The target is a cation transport ATPase.

Target sequence: MGIGMQIVYLGFCGTARLEGEAAAQLVRLERYSGLLSNCHLAIEEIHSPSARPTYDVRLDLITRTRDLKPIEHCSSEDAEHAVRCAFDAAEKELQATENATKQRRQ

Starting minibinder: SSEVMVRVLPELAEQVLREARATDDRAEVSSIASAVIEAARNIVRGLNRGASLEELLGHADWLQRRVDTPESRGYRARIRRELREWAAAQ

Computed backbone of the complex, before any changes:
Amino acid sequence: MGIGMQIVYLGFCGTARLEGEAAAQLVRLERYSGLLSNCHLAIEEIHSPSARPTYDVRLDLITRTRDLKPIEHCSSEDAEHAVRCAFDAAEKELQATENATKQRRQ
Amino acid sequence: SSEVMVRVLPELAEQVLREARATDDRAEVSSIASAVIEAARNIVRGLNRGASLEELLGHADWLQRRVDTPESRGYRARIRRELREWAAAQ
Repeated sequence: MGIGMQIVYLGFCGTARLEGEAAAQLVRLERYSGLLSNCHLAIEEIHSPSARPTYDVRLDLITRTRDLKPIEHCSSEDAEHAVRCAFDAAEKELQATENATKQRRQ
Repeated sequence: SSEVMVRVLPELAEQVLREARATDDRAEVSSIASAVIEAARNIVRGLNRGASLEELLGHADWLQRRVDTPESRGYRARIRRELREWAAAQ
């Protein structure tokens, strides 16, 4: 019973590298499988005619009680970095939630 | 501490998937990603319920066989070492 992940690419088709990066990042969250059932990852390429494209990454965590926990967006010219940034933020938020739950029970 | 879950598993997953990308075959990467996630799920579940070191290493061995790369022996040796260090620290 692990964490499901759905990925949507907006404005581009994605790459094998991004698929691999997203999978590796999901592994970081598996220790929270008691709290989470799914996550939804959206990676959007933002085009600009006069600049390199950037990538805006949205990560929504879905708890086992079906609550949605959106994570702060991350943007970067490096799509893999933006993905890592989103998962860094998610892990930080999940750790804070876990700590608060433990303090409350003690 | 769960250093295996927090650091080792994600690093091994990234290494395995980086090697798979050499073909730029999206279906192949997706297949390997599924195996990596499944192995990680099984190791995390085992750690949480106090599974033996041998059971945990069995999941790592299963992943190595599925990926079928010449470098995959290194992944097993590394995760074996980290699991032993984790067990010793308990």

Nothing was measured in the lab: every structure and every effect described here comes from computational prediction.

## Step 1: A13->V

The starting design served as the first reference. Its A13, in helix 1, lay against target A24 and V27. With valine there, predicted affinity fell. The binder shifted, V13 kept only target A24, and binder R26 lost its hydrogen bond to the backbone of target C13. A branched side chain probably needed more room than these closely packed helices allowed.

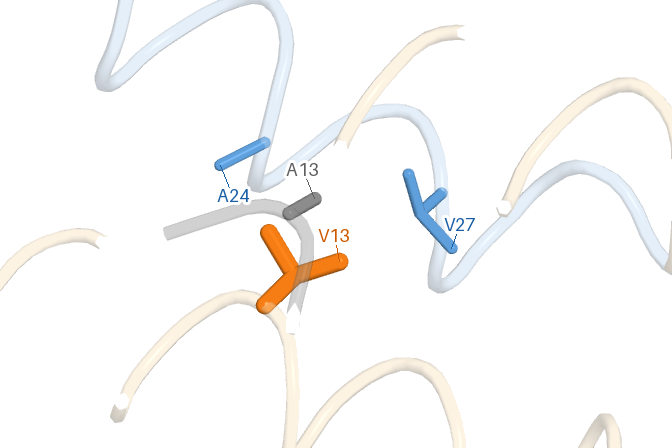
A13->V beside target A24 and V27, with the old side chain gray, the new one orange and target residues blue. The close-ups each come from a single predicted structure, whose polar contacts are dashed; the text counts only contacts that most of the models share.

## Step 2: I37->L

In helix 2, binder I37 rested on target A23 and L26. The leucine variant was a poorer predicted binder. L37 reached the same two residues, so the contacts did not explain the loss, although moving the branch point may have made the fit less snug.

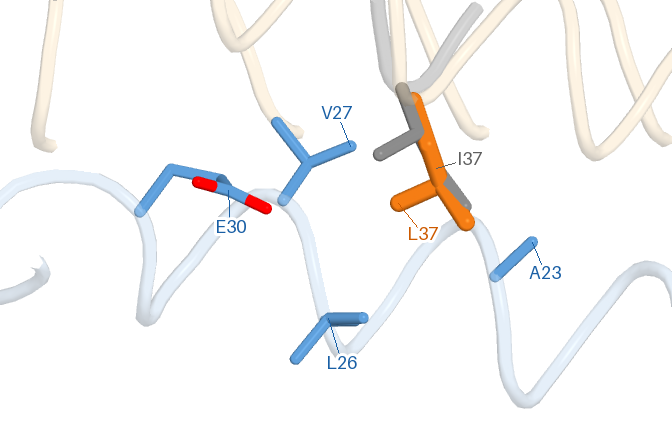
I37->L with target A23, L26, V27 and E30.

## Step 3: L17->E

L17, on binder helix 1, covered target G20, A23 and A24. Glutamate was predicted to weaken binding greatly, and no reliable arrangement of the complex emerged. Those small target residues offer a nonpolar surface, where a carboxylate would probably shed water with little compensation.

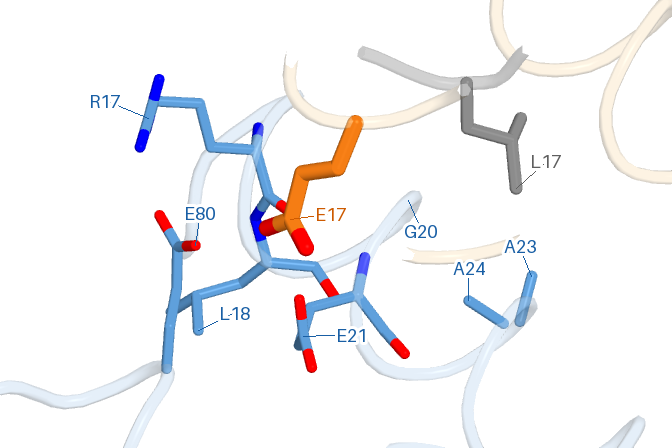
L17->E overlaid on the reference pose, near target G20, E21, A23 and A24.

## Step 4: A13->F

This substitution put an aromatic ring where binder A13 met target A24 and V27. Predicted affinity was far lower, and the binder could not be placed with confidence. Together with the valine result, this suggested a space with little room beyond a methyl group.

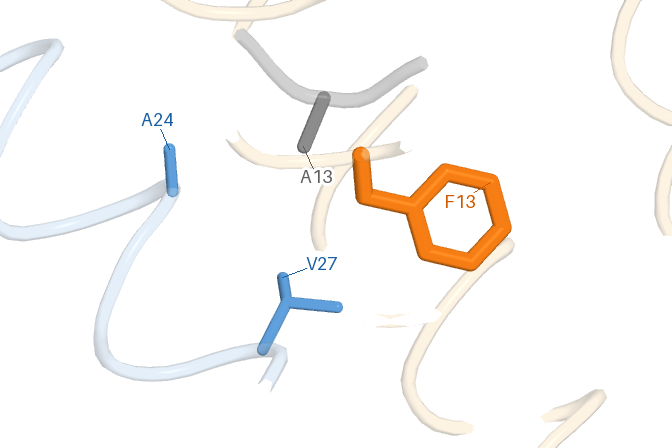
A13->F on the reference pose, beside target A24 and V27.

## Step 5: A40->M and R41->N

Two neighbours in binder helix 2 changed together. A40 had touched target V27, while R41 lay against target G2, hydrogen-bonded to the backbone of target I3 and formed a salt bridge with target E30. The pair was expected to reduce affinity sharply, and gave no dependable pose. Crowding by methionine, loss of arginine's reach and charge, or both could have been responsible.

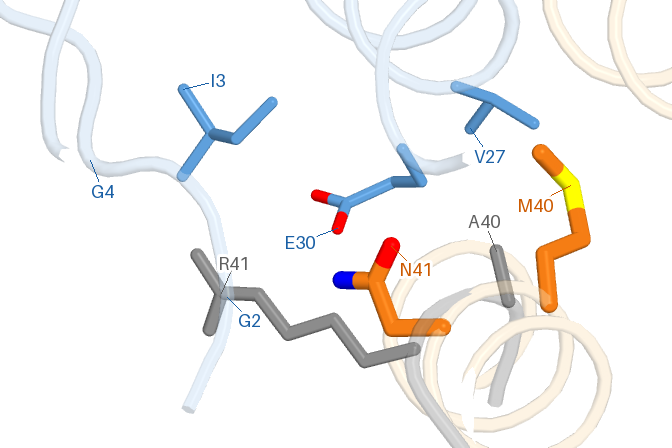
A40->M and R41->N on the reference pose, with target G2, I3, V27 and E30.

## Step 6: M5->D

Near the start of helix 1, binder M5 leaned on target R31. Aspartate was predicted to weaken binding. Despite its complementary charge, D5 found no stable partner. The binder moved, its R45 gaining a salt bridge to target E30 while its R26 lost target C13 and G14. Aspartate was perhaps too short and polar to replace methionine's packing.

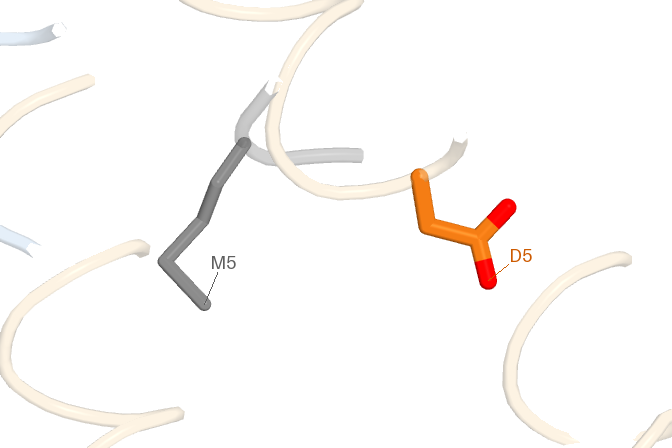
M5->D with the old binder laid onto the new pose and no target residue close enough to draw.

## Step 7: R21->Q

Binder R21, in helix 1, ran alongside target R17. Predicted affinity was lower with glutamine. Q21 kept that contact and added a hydrogen bond to it, but binder M5, A13 and R26 each lost some packing. The local gain apparently did not repay the loosening elsewhere.

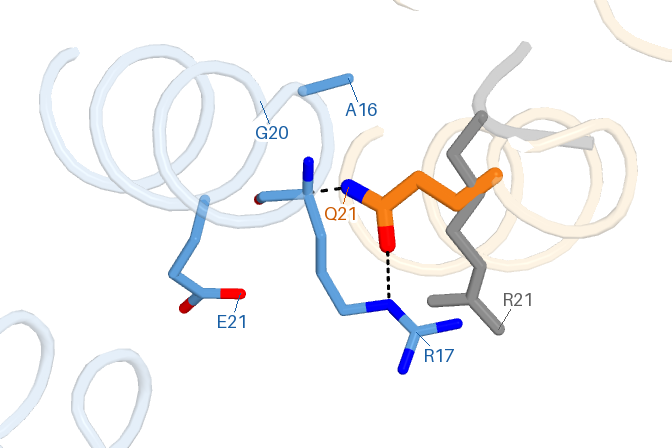
R21->Q with target A16, R17, G20 and E21.

## Step 8: P10->R and I37->M

Binder P10, in helix 1, had sat against target V27 and R28, and binder I37 against target A23 and L26. The double substitution made a much poorer predicted binder, with no trustworthy placement. Arginine may have been repelled by target R28, or methionine may have fitted badly; their effects could not be separated.

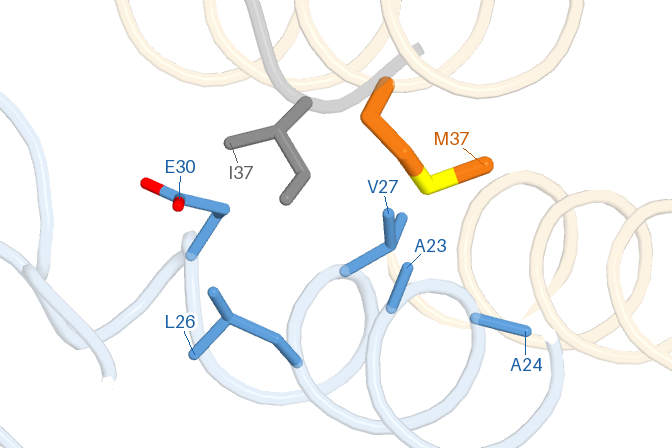
I37->M on the reference pose, near target A23, L26 and V27.

## Step 9: R41->E

This substitution reversed the charge of binder R41, the partner of target G2, I3 and E30. Predicted affinity fell steeply, and the pose became uncertain. A glutamate side chain cannot donate arginine's hydrogen bond to the backbone, and it would probably repel target E30. Losing R41 thus also became a plausible contributor in step 5.

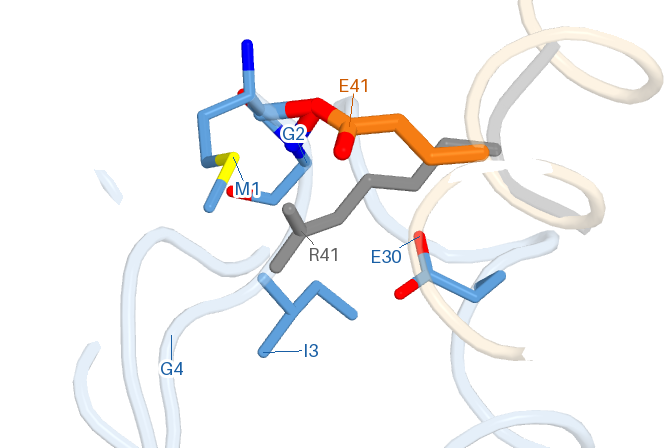
R41->E with target G2, I3 and E30.

## Step 10: M5->R and L17->F

Both substitutions fell in binder helix 1, where M5 had touched target R31 and L17 had covered target G20, A23 and A24. Together they were predicted to weaken binding severely, leaving no well-defined complex. Charge repulsion at position 5 and an oversized ring at position 17 were both plausible, but neither was tested alone.

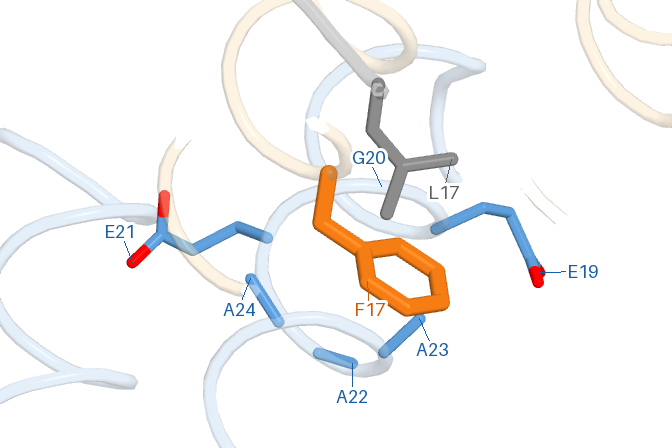
L17->F on the reference pose, over target G20, A23 and A24.

## Step 11: M5->I

Here binder M5, the neighbour of target R31, was exchanged for another hydrophobic residue. Predicted affinity was much lower, and the binder had no convincing position. Isoleucine is branched and less flexible, but the contacts did not explain why it fared worse than aspartate.

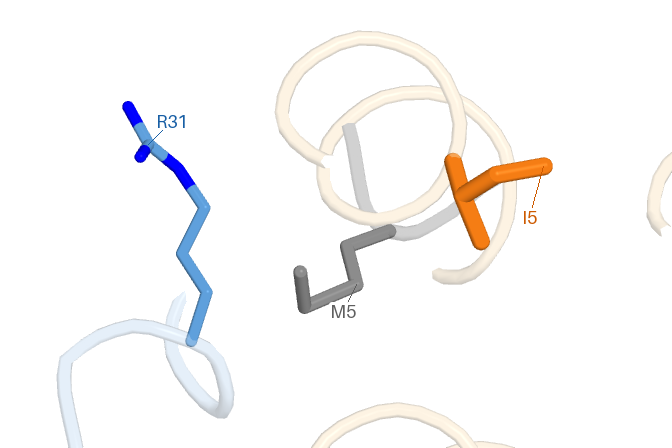
M5->I on the reference pose, beside target R31.

## Step 12: M5->D and I37->F

Aspartate again replaced binder M5 beside target R31, now with phenylalanine where binder I37 met target A23 and L26. This combination was expected to reduce affinity greatly, and no reliable pose was found. Since M5->D alone had cost less, the ring probably added a penalty, perhaps by crowding the target helix.

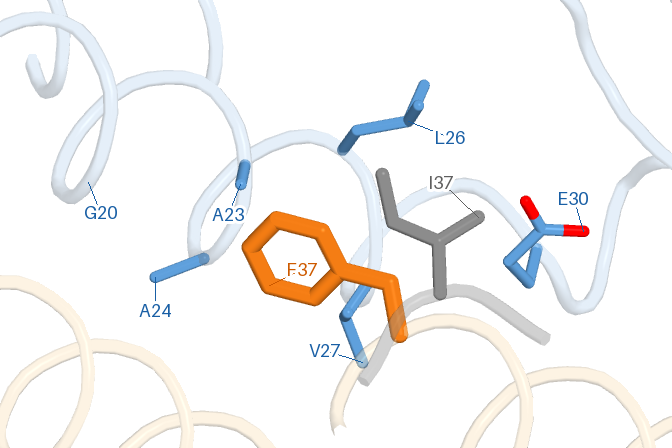
I37->F on the reference pose, near target A23, A24, L26 and V27.

## Step 13: R66->E

R66, in binder helix 3, had no lasting contact with the target. Glutamate was predicted to strengthen binding, and this variant became the reference. E66 made no steady contact either, but the pose shifted. Binder S1 gained a hydrogen bond to target R31, and binder R21 one to the backbone of target R17. Binder E14 escaped the like charge of target E21, though binder R26 lost target C13 and G14. The benefit was presumably indirect, perhaps through overall charge or the arrangement of the helices.

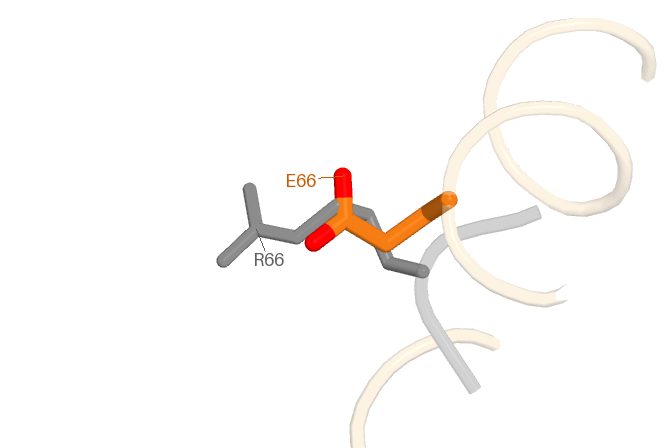
R66->E, with no target residue close enough to draw.

## Step 14: R21->Q and E28->Y

In the new reference, binder R21 contacted target R17 and formed salt bridges with target E21 and E80. Binder E28, in helix 2, only grazed target A16. Predicted affinity fell a long way when both were replaced. Q21 kept just the packing against target R17, and Y28 found no steady partner. The lost salt bridges were a likely cause, and glutamine had also been unfavorable in step 7, but tyrosine may have contributed.

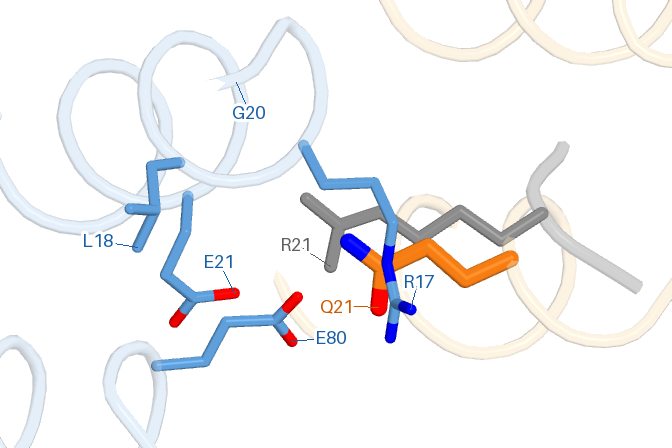
R21->Q with target R17, E21 and E80.

## Step 15: P10->D and V29->L

Binder P10 lay against target V27 and R28, while binder V29, in helix 2, just brushed target A16 and G20. Predicted affinity rose, and both substitutions joined E66 in the reference. D10 formed a salt bridge with target R28, and the longer L29 settled onto target A16. As the pose adjusted, binder L9 gained target V27, E30 and R31, while binder R21 lost its hydrogen bond to target R17. Charge pairing and fuller packing could each have helped, so neither substitution earned sole credit.

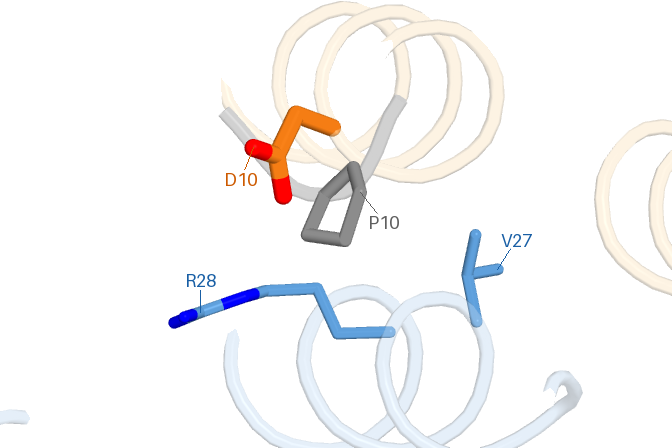
P10->D with target V27 and R28.

## Step 16: M5->N and A13->Y

Binder M5 still touched target R31, and binder A13 now nestled among target A24, V27 and R28. Replacing both gave a poorer predicted binder. It adopted a different pose, with N5 skimming target L68 and Y13 meeting target Q6, V8, H40, L41 and the backbone of A42. Tyrosine probably could not fit alanine's space, although asparagine's share in the move was unknown.

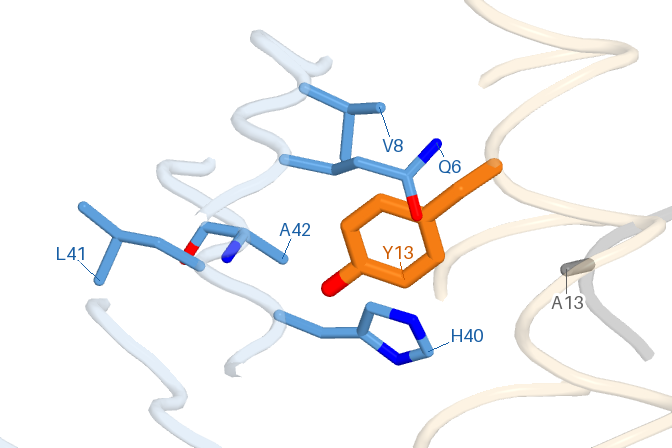
A13->Y with target Q6, V8, H40, L41 and A42, the old binder laid onto the new pose.

## Step 17: L9->D and R45->M

L9, in binder helix 1, spanned target V27, E30 and R31, whereas R45, in binder helix 2, scarcely reached target M1. The substitutions were predicted to weaken binding drastically, and the complex lost any clear geometry. Putting a charge in place of the well-packed leucine seemed the likelier cause, though it was not isolated.

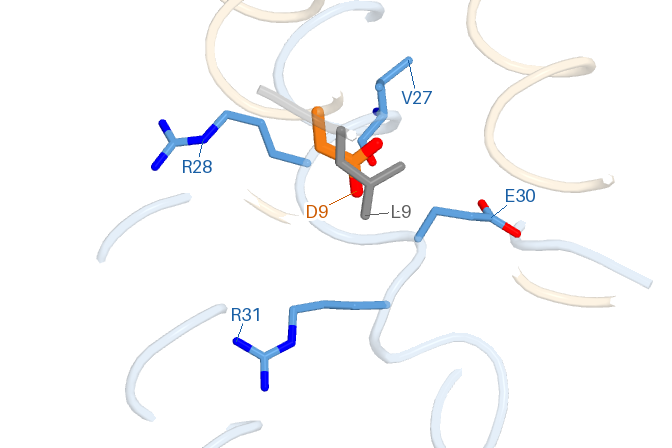
L9->D on the reference pose, with target V27, R28, E30 and R31.

## Step 18: V36->F

Binder V36, in helix 2, made only glancing contact with target V27. Predicted affinity was essentially unchanged with phenylalanine, and the substitution was not kept. F36 likewise only brushed target V27, with minor gains and losses of packing elsewhere. The position probably lay far enough toward the rim to tolerate bulk without using it.

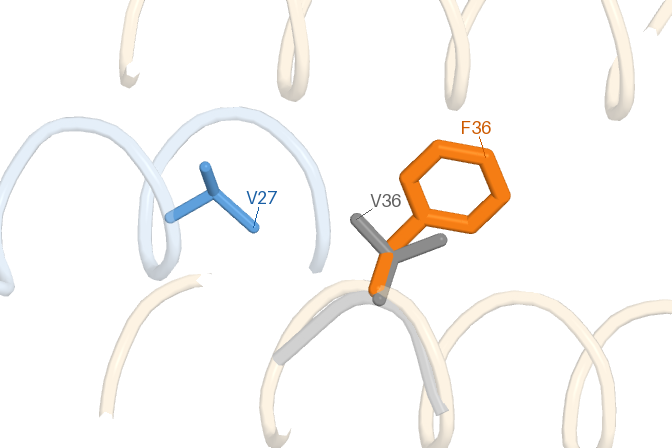
V36->F beside target V27.

## Step 19: V16->L

In helix 1, binder V16 fitted against target G20 and A24. Leucine was expected to reduce affinity substantially. The binder took up a different pose, in which L16 had no stable target contact. One extra carbon and a different shape were probably too much where the helices approached so closely.

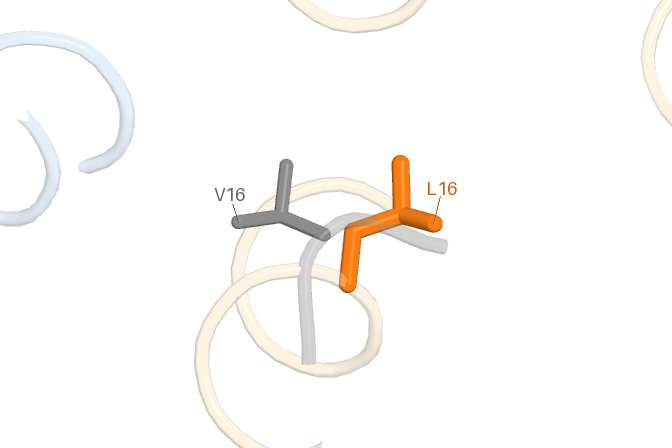
V16->L with the old binder laid onto the new pose and no target residue near enough to show.

The best design overall came from step 15. It carried P10->D, V29->L and R66->E, had a confidently modelled interface, and was a far better predicted binder than the start.

Final sequence: SSEVMVRVLDELAEQVLREARATDDRAELSSIASAVIEAARNIVRGLNRGASLEELLGHADWLQREVDTPESRGYRARIRRELREWAAAQ

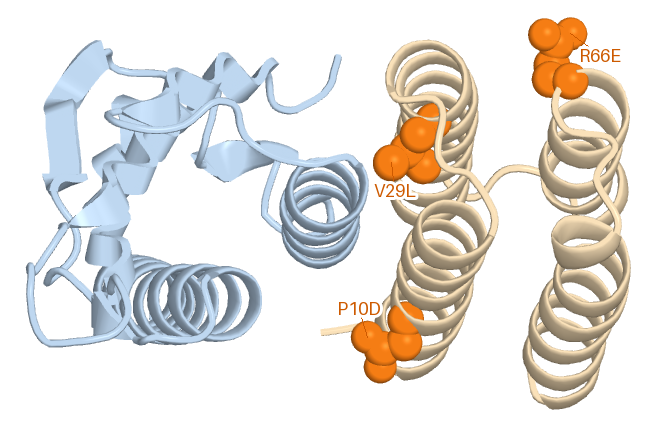
The final complex, with the target pale blue, the binder pale orange and side chains that differ from the start as orange spheres.

## What this target wants from a binder

The predictions favored a close, mostly nonpolar fit along the target helix from A16 to E30 and the adjoining R31. On the binder, that meant a small A13, a compact V16, leucines at 9 and 17, and a flexible M5, with V6 and V44 adding packing. Isoleucine was preferred at 37 in the starting pose.

Around that core, they favored complementary charges: binder R41 by target E30 and the I3 backbone, binder R26 by target E19 and the C13 backbone, and arginine over glutamine at 21. Binder D10 opposite target R28 and binder L29 on target A16 were favored as a pair, and binder E66 helped without a steady contact.

The changes to avoid, by these predictions, were larger side chains at binder positions 13 and 16, acidic residues at packing sites such as 5, 17 and probably 9, and charge reversal at 41. Even conservative hydrophobic swaps lowered predicted affinity, suggesting that shape mattered alongside chemistry.